# Side-chain chemistry at a minibinder interface with a bacterial thiamine-binding domain protein

A binder at this site has to fit both β-strands and loops, where nonpolar side chains lie among hydroxyls, charges and exposed backbone. Covering such a surface displaces water, which is favorable for nonpolar groups but costly for polar ones unless they find new partners.

The target was a bacterial thiamine-binding protein domain-containing protein: MKCMADLCVIPFNGNISVADEIAQCHRVLQRFNLDIQLHGYGTNLYGEWDEVFAAIKACHTELHDQGIVRISSTIKVGTRTDKDQTIQDKVDAVDRRLGE

The starting design was a 74-residue minibinder: SELTAQEILEKLFESELWSVMPGADEDFKEEVMEQVKNFSREEAVEFIKSHFGPQFMQQYGEDAFEEVLERILN

In silico complex, binder last:
């Protein structure tokens, strides 16, 4: 089953910024068979349900393995059964409706 | 005139930015307070933006985040 998720991962490790940890999560996600788009508040993921959630888990486990004790994440997830729709297909459909 | 780093952090923990954070409880708050106890005002502001901004904006949008942040800073 395909799903689309919007993932936000926030590690609490005493640093003022989390940019390095966000970049590492992005590199982890890239190892999975997913469509991935980093945006201003998180990362959009599209692919098989089990692949998406394995990738999210891998972000957590790899950050914890580095010694980060607390990670807080939010996940928005949606599914549909009438057709496959990638992140880019969703953007393209909106552009067509806004006209040309 | 301006709130101190500690006053800003106390207002953070009383705000929507904290209350909607997954797993927010007294143990988590104590962990965060220890991590930030020596922050300057500028470091506290940047910390709030980097750790509480993304997940809040994901759920409620950037305008809502800016409104809550303004209340915390004033």
């Amino acid at each position: 089953m395909k799903c689309m998720a919007d993932l936000c991962v926030i590690p609490f490790n005493g640093n003022i910024s989390v940019a390095d940890e966000i970049a590492q999560c992005h590199r982890v996600l890239q190892r999975f068979n997913l469509d991935i788009q980093l945006h201003g508040y998180g990362t959009n993921l599209y692919g098989e349900w089990d692949e998406v959630f394995a990738a999210i888990k891998a972000c957590h486990t790899e950050l914890h393995d580095q010694g980060i004790v607390r990670i807080s994440s939010t996940i928005k997830v949606g599914t549909r059964t009438d057709k496959d729709q990638t992140i880019q297909d969703k953007v393209d459909a909106v552009d067509r409706r806004l006209g040309e | 005139s301006e709130l101190t780093a500690q006053e800003i952090l106390e207002k953070l923990f009383e705000s929507e930015l904290w209350s909607v954070m997954p797993g927010a409880d007294e143990d988590f708050k104590e962990e965060v307070m220890e991590q930030v106890k020596n922050f300057s005002r500028e470091e506290a502001v940047e910390f709030i933006k980097s750790h509480f901004g993304p997940q809040f904006m994901q759920q409620y949008g950037e305008d809502a985040f800016e409104e809550v942040l303004e209340r915390i800073l004033n």

All structures and outcomes were computed rather than measured, with binding changes reflecting how a structure prediction model rated each interface. Each variant was built from and compared with the incumbent, the best design so far, and its mutations were kept only if it ranked better. Mutations always refer to the binder.

## 1. E31W and Q58Y

Combining E31W with Q58Y had a strongly negative predicted effect. In the starting design, E31 in helix 3 formed a salt bridge with target R70, while Q58 in helix 4 hydrogen-bonded to target D6, T74 and K76. The variant could not be placed reliably on the target, so its contacts were unknown and neither aromatic substitution could be blamed alone.

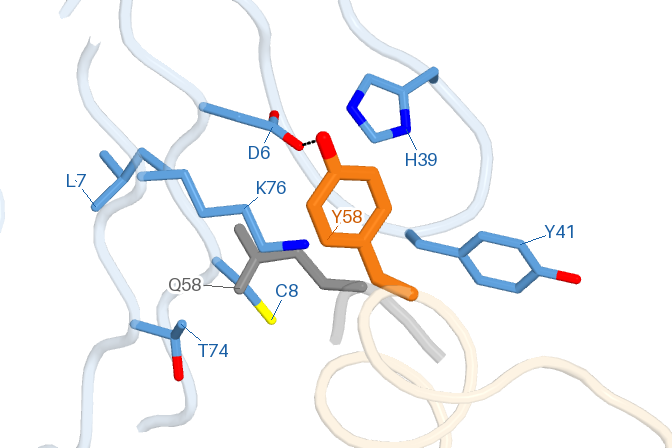
Q58Y is shown with the old side chain in gray, the new one in orange and target residues, including D6, T74 and K76, in blue. Here and below, any dashes link polar atoms that lie close in one sampled model; some don't hold up in repeat predictions, and the text doesn't count them.

## 2. E43D and F52I

The variant carrying E43D and F52I, both in helix 4, ranked worse. The shorter acid still rested against target I16, but isoleucine only grazed target F12, which F52 had lain against. A hydrogen bond to target T74 also shifted from binder Q58 to Q55. Lost aromatic packing was a plausible cause, although the mutations were not tested separately.

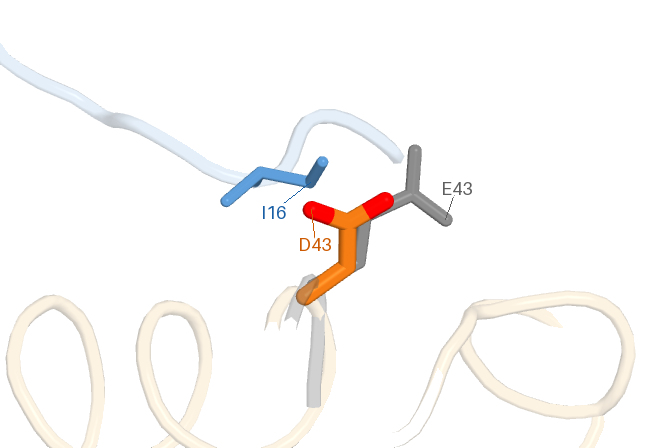
E43D is shown beside target I16.

## 3. E31D and Q55K

For E31D with Q55K, the predicted effect was negative. D31 preserved the salt bridge to target R70. In helix 4, Q55 had simply leaned on target T74, whereas lysine hydrogen-bonded to both S72 and T74. Binder Q58, however, lost its hydrogen bonds to target D6 and T74. That loss, the shorter acid or partial burial of the lysine charge may have outweighed the gains.

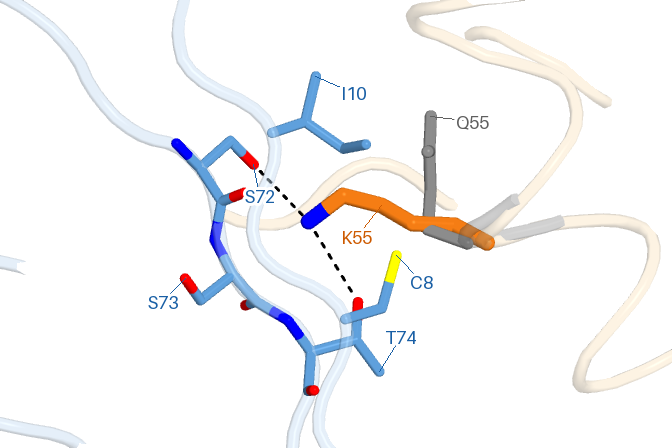
Q55K is shown with target C8, I10, S72, S73 and T74.

## 4. Q35G

Q35G, in helix 3, ranked worse. Glutamine had hydrogen-bonded to the target backbone at F12 and G14, while glycine made only marginal contact with G14. Binder V32 also lost touch with target F12. Removing the side chain probably cost a loop anchor and may have loosened the helix.

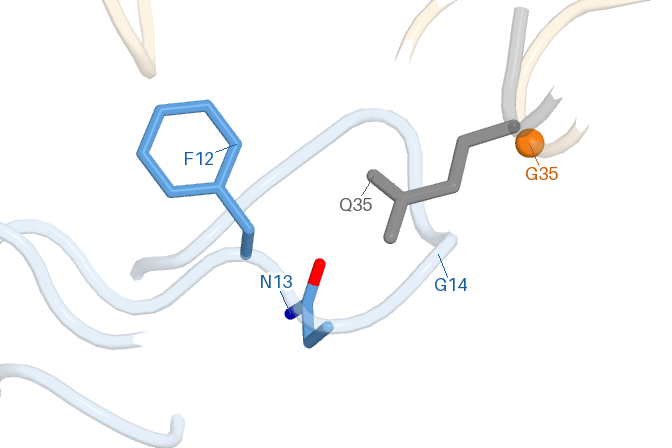
Q35G appears beside target F12, N13 and G14.

## 5. F39Y

F39Y left the ranking essentially unchanged and was not kept. Either ring at this loop position lay against target I16, suggesting room for the added hydroxyl. Binder Q35 exchanged its bonds to the target F12 and G14 backbone for bonding to N15, and binder H51 gained contact with I16.

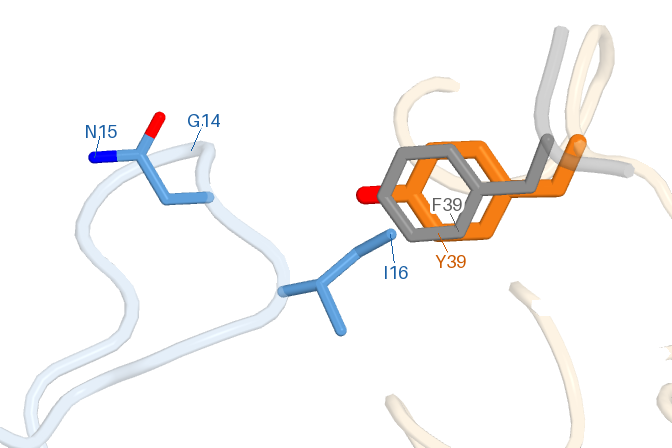
F39Y is shown with target G14, N15 and I16.

## 6. M57W

The predicted effect of M57W, in helix 4, was negative. Methionine and tryptophan both met target Y41, so the contacts did not explain the result. A flexible chain may have fitted that ring more easily than a rigid indole.

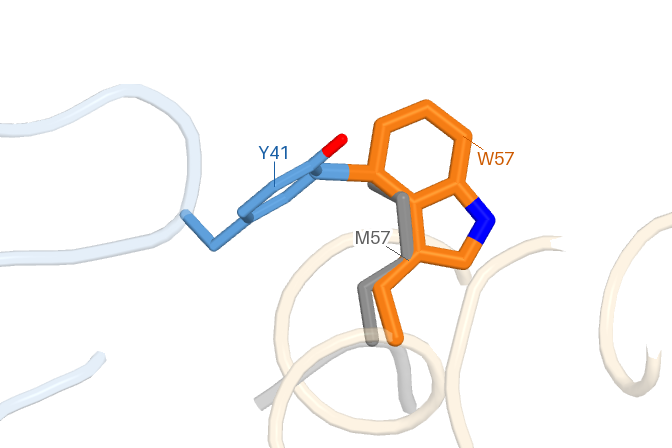
M57W appears next to target Y41.

## 7. Q58M and E62P

Together, Q58M and E62P ranked better, and this variant became the incumbent. Methionine gave up glutamine's hydrogen bonds to target D6 and T74, but lay across D6, C8 and T74 and kept the backbone bond to K76. In helix 5, proline settled against target Y41, which glutamate had scarcely reached. Both mutations plausibly improved nonpolar coverage, though their separate contributions were unresolved.

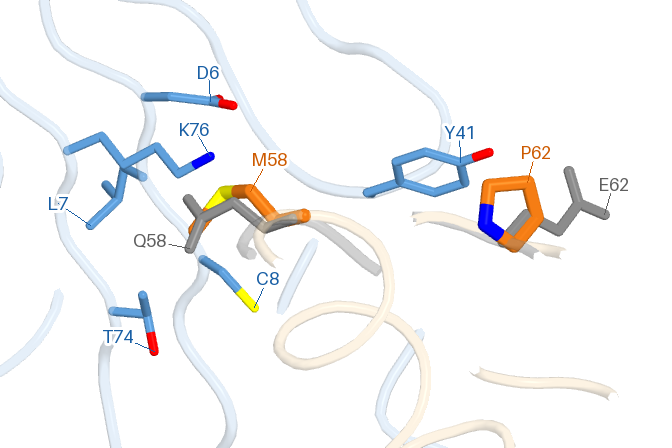
Q58M and E62P are shown with target D6, L7, C8, Y41, T74 and K76.

## 8. F28L

Against the new incumbent, F28L in helix 3 ranked far worse. Phenylalanine had spanned target F12, R70 and S72, but leucine reached only F12 and R70. Binder F47 lost its contact with target F12, and binder Q35 its hydrogen bond there. New polar links from binder G23 and D25 to target R70 did not compensate, suggesting that the ring helped organize the packing around F12.

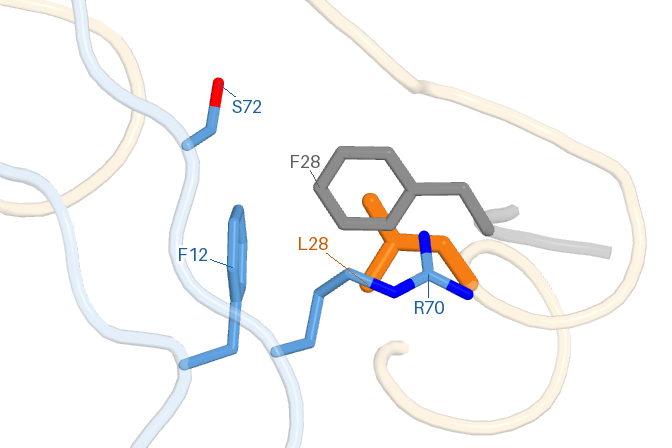
F28L is shown among target F12, R70 and S72.

## 9. E70A

E70A had an approximately neutral predicted effect and was not carried forward. Neither side chain at this helix 5 position made persistent contact with the target, which probably explained the tolerance.

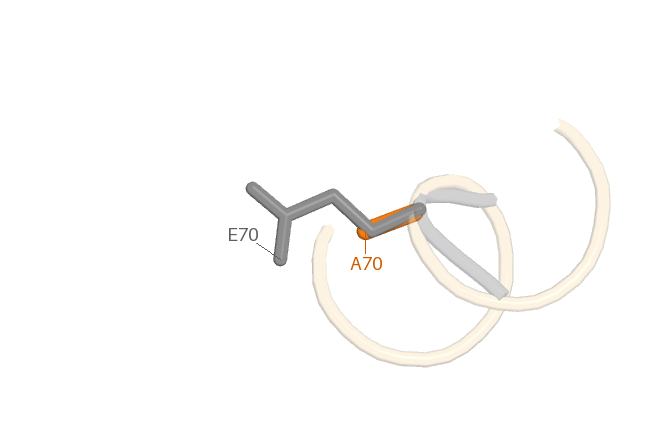
E70A is shown with no target residue close enough to draw.

## 10. F47N

A strongly negative predicted effect followed F47N in helix 4. The ring's contact with target F12 gave way to a hydrogen bond with the target N15 backbone, and binder Q35 lost its bonds to the same loop. Binder M21 reached target F12 and binder H51 bonded to target N13, but these gains apparently could not replace the aromatic packing.

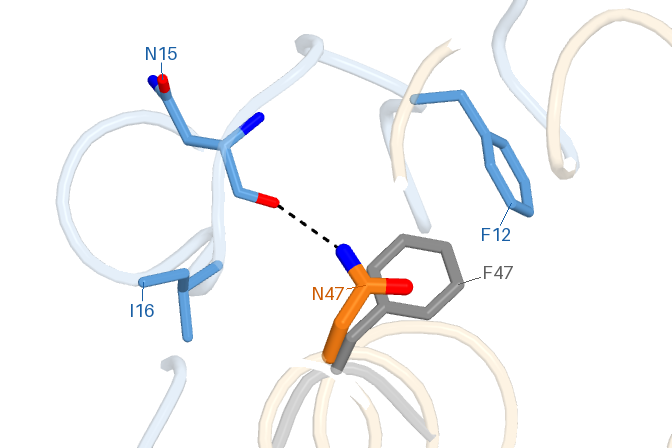
F47N appears with target F12, N15 and I16.

## 11. F39I

With F39I, the design ranked far worse. Isoleucine still touched target I16, while binder Q35 lost its bonds to target F12 and G14. Those bonds had also disappeared with the neutral F39Y, although on an earlier incumbent and with a replacement bond to N15. A flat ring may have supported this region better than a β-branched side chain.

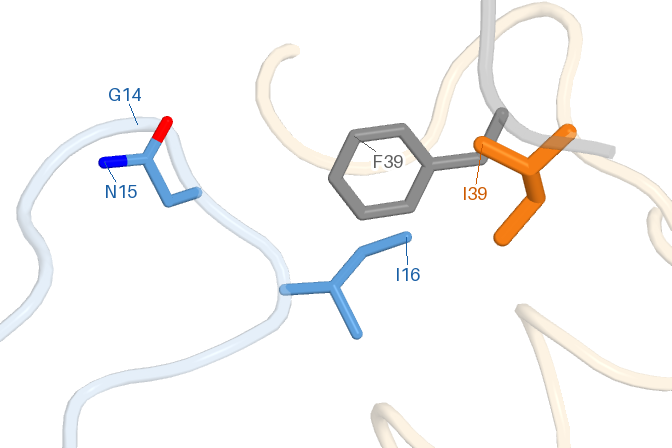
F39I is shown alongside target G14, N15 and I16.

## 12. P22T

The loop mutation P22T ranked worse. The proline backbone had hydrogen-bonded to target S72, which threonine only brushed. Binder F28 also parted from S72, and binder Q35 lost its bond to target G14. Proline's restricted geometry may have held the loop in a useful shape.

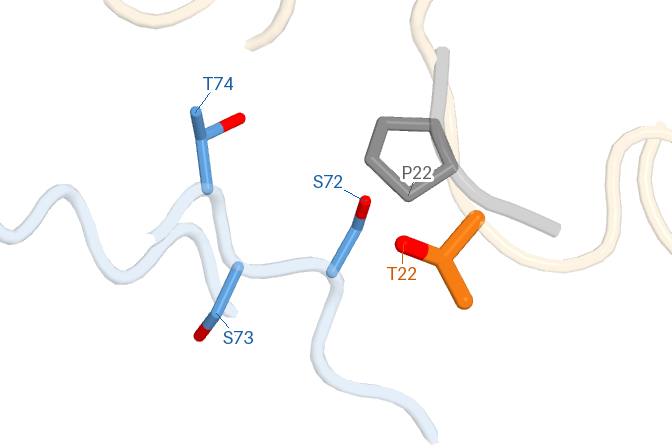
P22T is shown near target S72, S73 and T74.

## 13. E46F

E46F, in helix 4, had a negative predicted effect. The ring kept glutamate's contact with target I16 and extended to S17, while binder F28 lost contact with target S72. These changes offered no clear explanation for the decline.

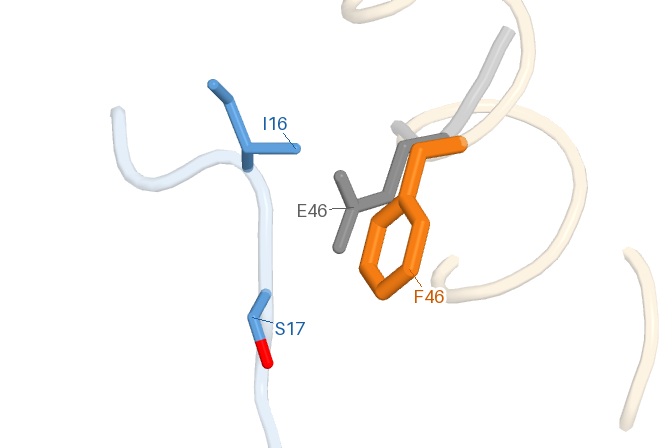
E46F appears beside target I16 and S17.

## 14. S50N

S50N, also in helix 4, ranked about level with the incumbent and was not retained. Like serine, asparagine hydrogen-bonded to the target I16 backbone. Binder P22 lost its bond to target S72 and binder F28 its contact there, so those losses alone seemed insufficient to explain the earlier declines.

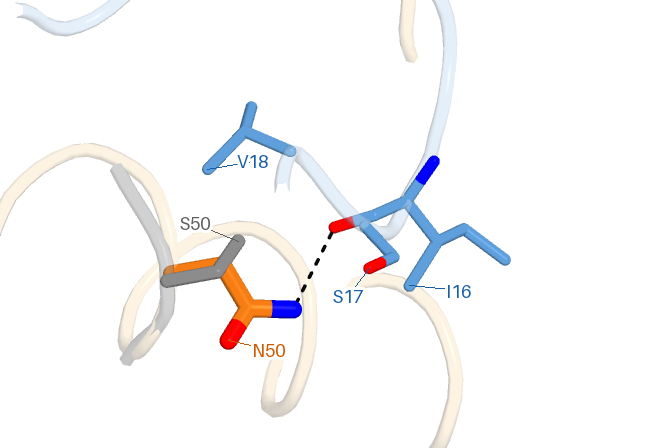
S50N is shown with target I16, S17 and V18.

## 15. Q55H

The predicted effect of Q55H was positive, and it joined Q58M and E62P in the incumbent. Glutamine had only skimmed target C8 and T74. Histidine nestled against C8, I10, S72, S73 and T74, hydrogen-bonding to T74 and the S72 backbone. Binder M21, P54 and M58 gained contacts with target F12, C8 and L7, respectively. A compact, often uncharged ring with polar nitrogens plausibly suited this mixed surface.

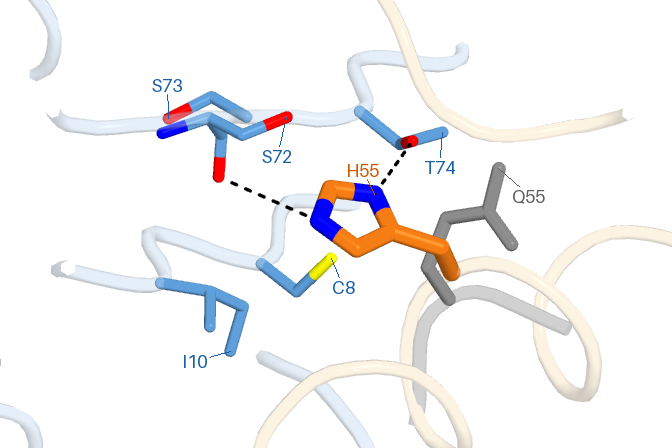
Q55H appears among target C8, I10, S72, S73 and T74.

## 16. F13I and M21F

Pairing F13I with M21F produced a variant that ranked far worse. Binder position 13, in helix 1, had no lasting target contact before or after. In the loop, F21 kept methionine's contact with target F12 and added S72, but binder Q35 lost its hold on F12 and its bond to G14. Crowding near F12 or disturbed packing within the binder could have been responsible.

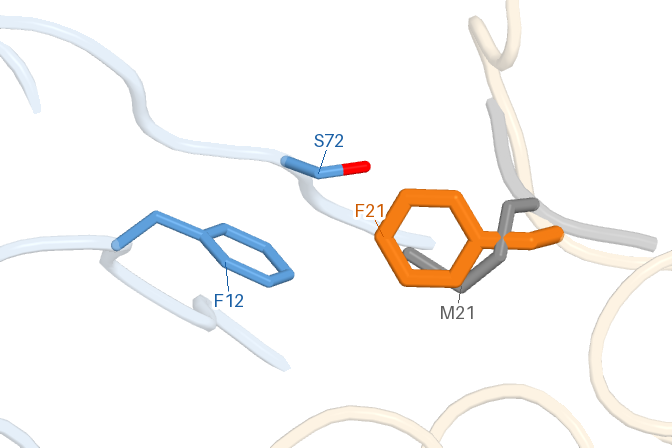
M21F is shown beside target F12 and S72.

## The final design and what the predictions favored

The best design carried Q55H, Q58M and E62P and ranked far better than the start, with a confidently predicted interface.

Final sequence: SELTAQEILEKLFESELWSVMPGADEDFKEEVMEQVKNFSREEAVEFIKSHFGPHFMMQYGPDAFEEVLERILN

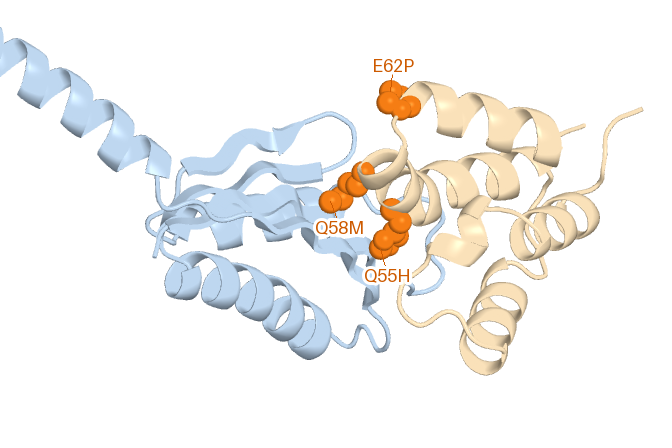
The final complex is shown with the target in pale blue, the binder in pale orange and the Q55H, Q58M and E62P side chains as orange spheres.

Around target F12 and I16, the predictions favored aromatic binder residues: phenylalanine at 28 and 47, probably also at 52, and phenylalanine or tyrosine at 39. The backbone of that target loop was met by polar side chains, glutamine at 35 and serine or asparagine at 50.

Along the target strands, they favored binder H55, which combined packing with hydrogen bonding, and P22 beside target S72. Binder M58 and P62 were favored as a pair and, with M57, covered target Y41. Binder E31 retained its salt bridge to target R70, though its value was never tested alone.

The predictions disfavored replacing the interface rings with aliphatic or polar groups, removing the side chain at 35, and adding aromatic bulk at 46 or 57. New hydrogen bonds did not rescue variants that gave up aromatic packing around target F12.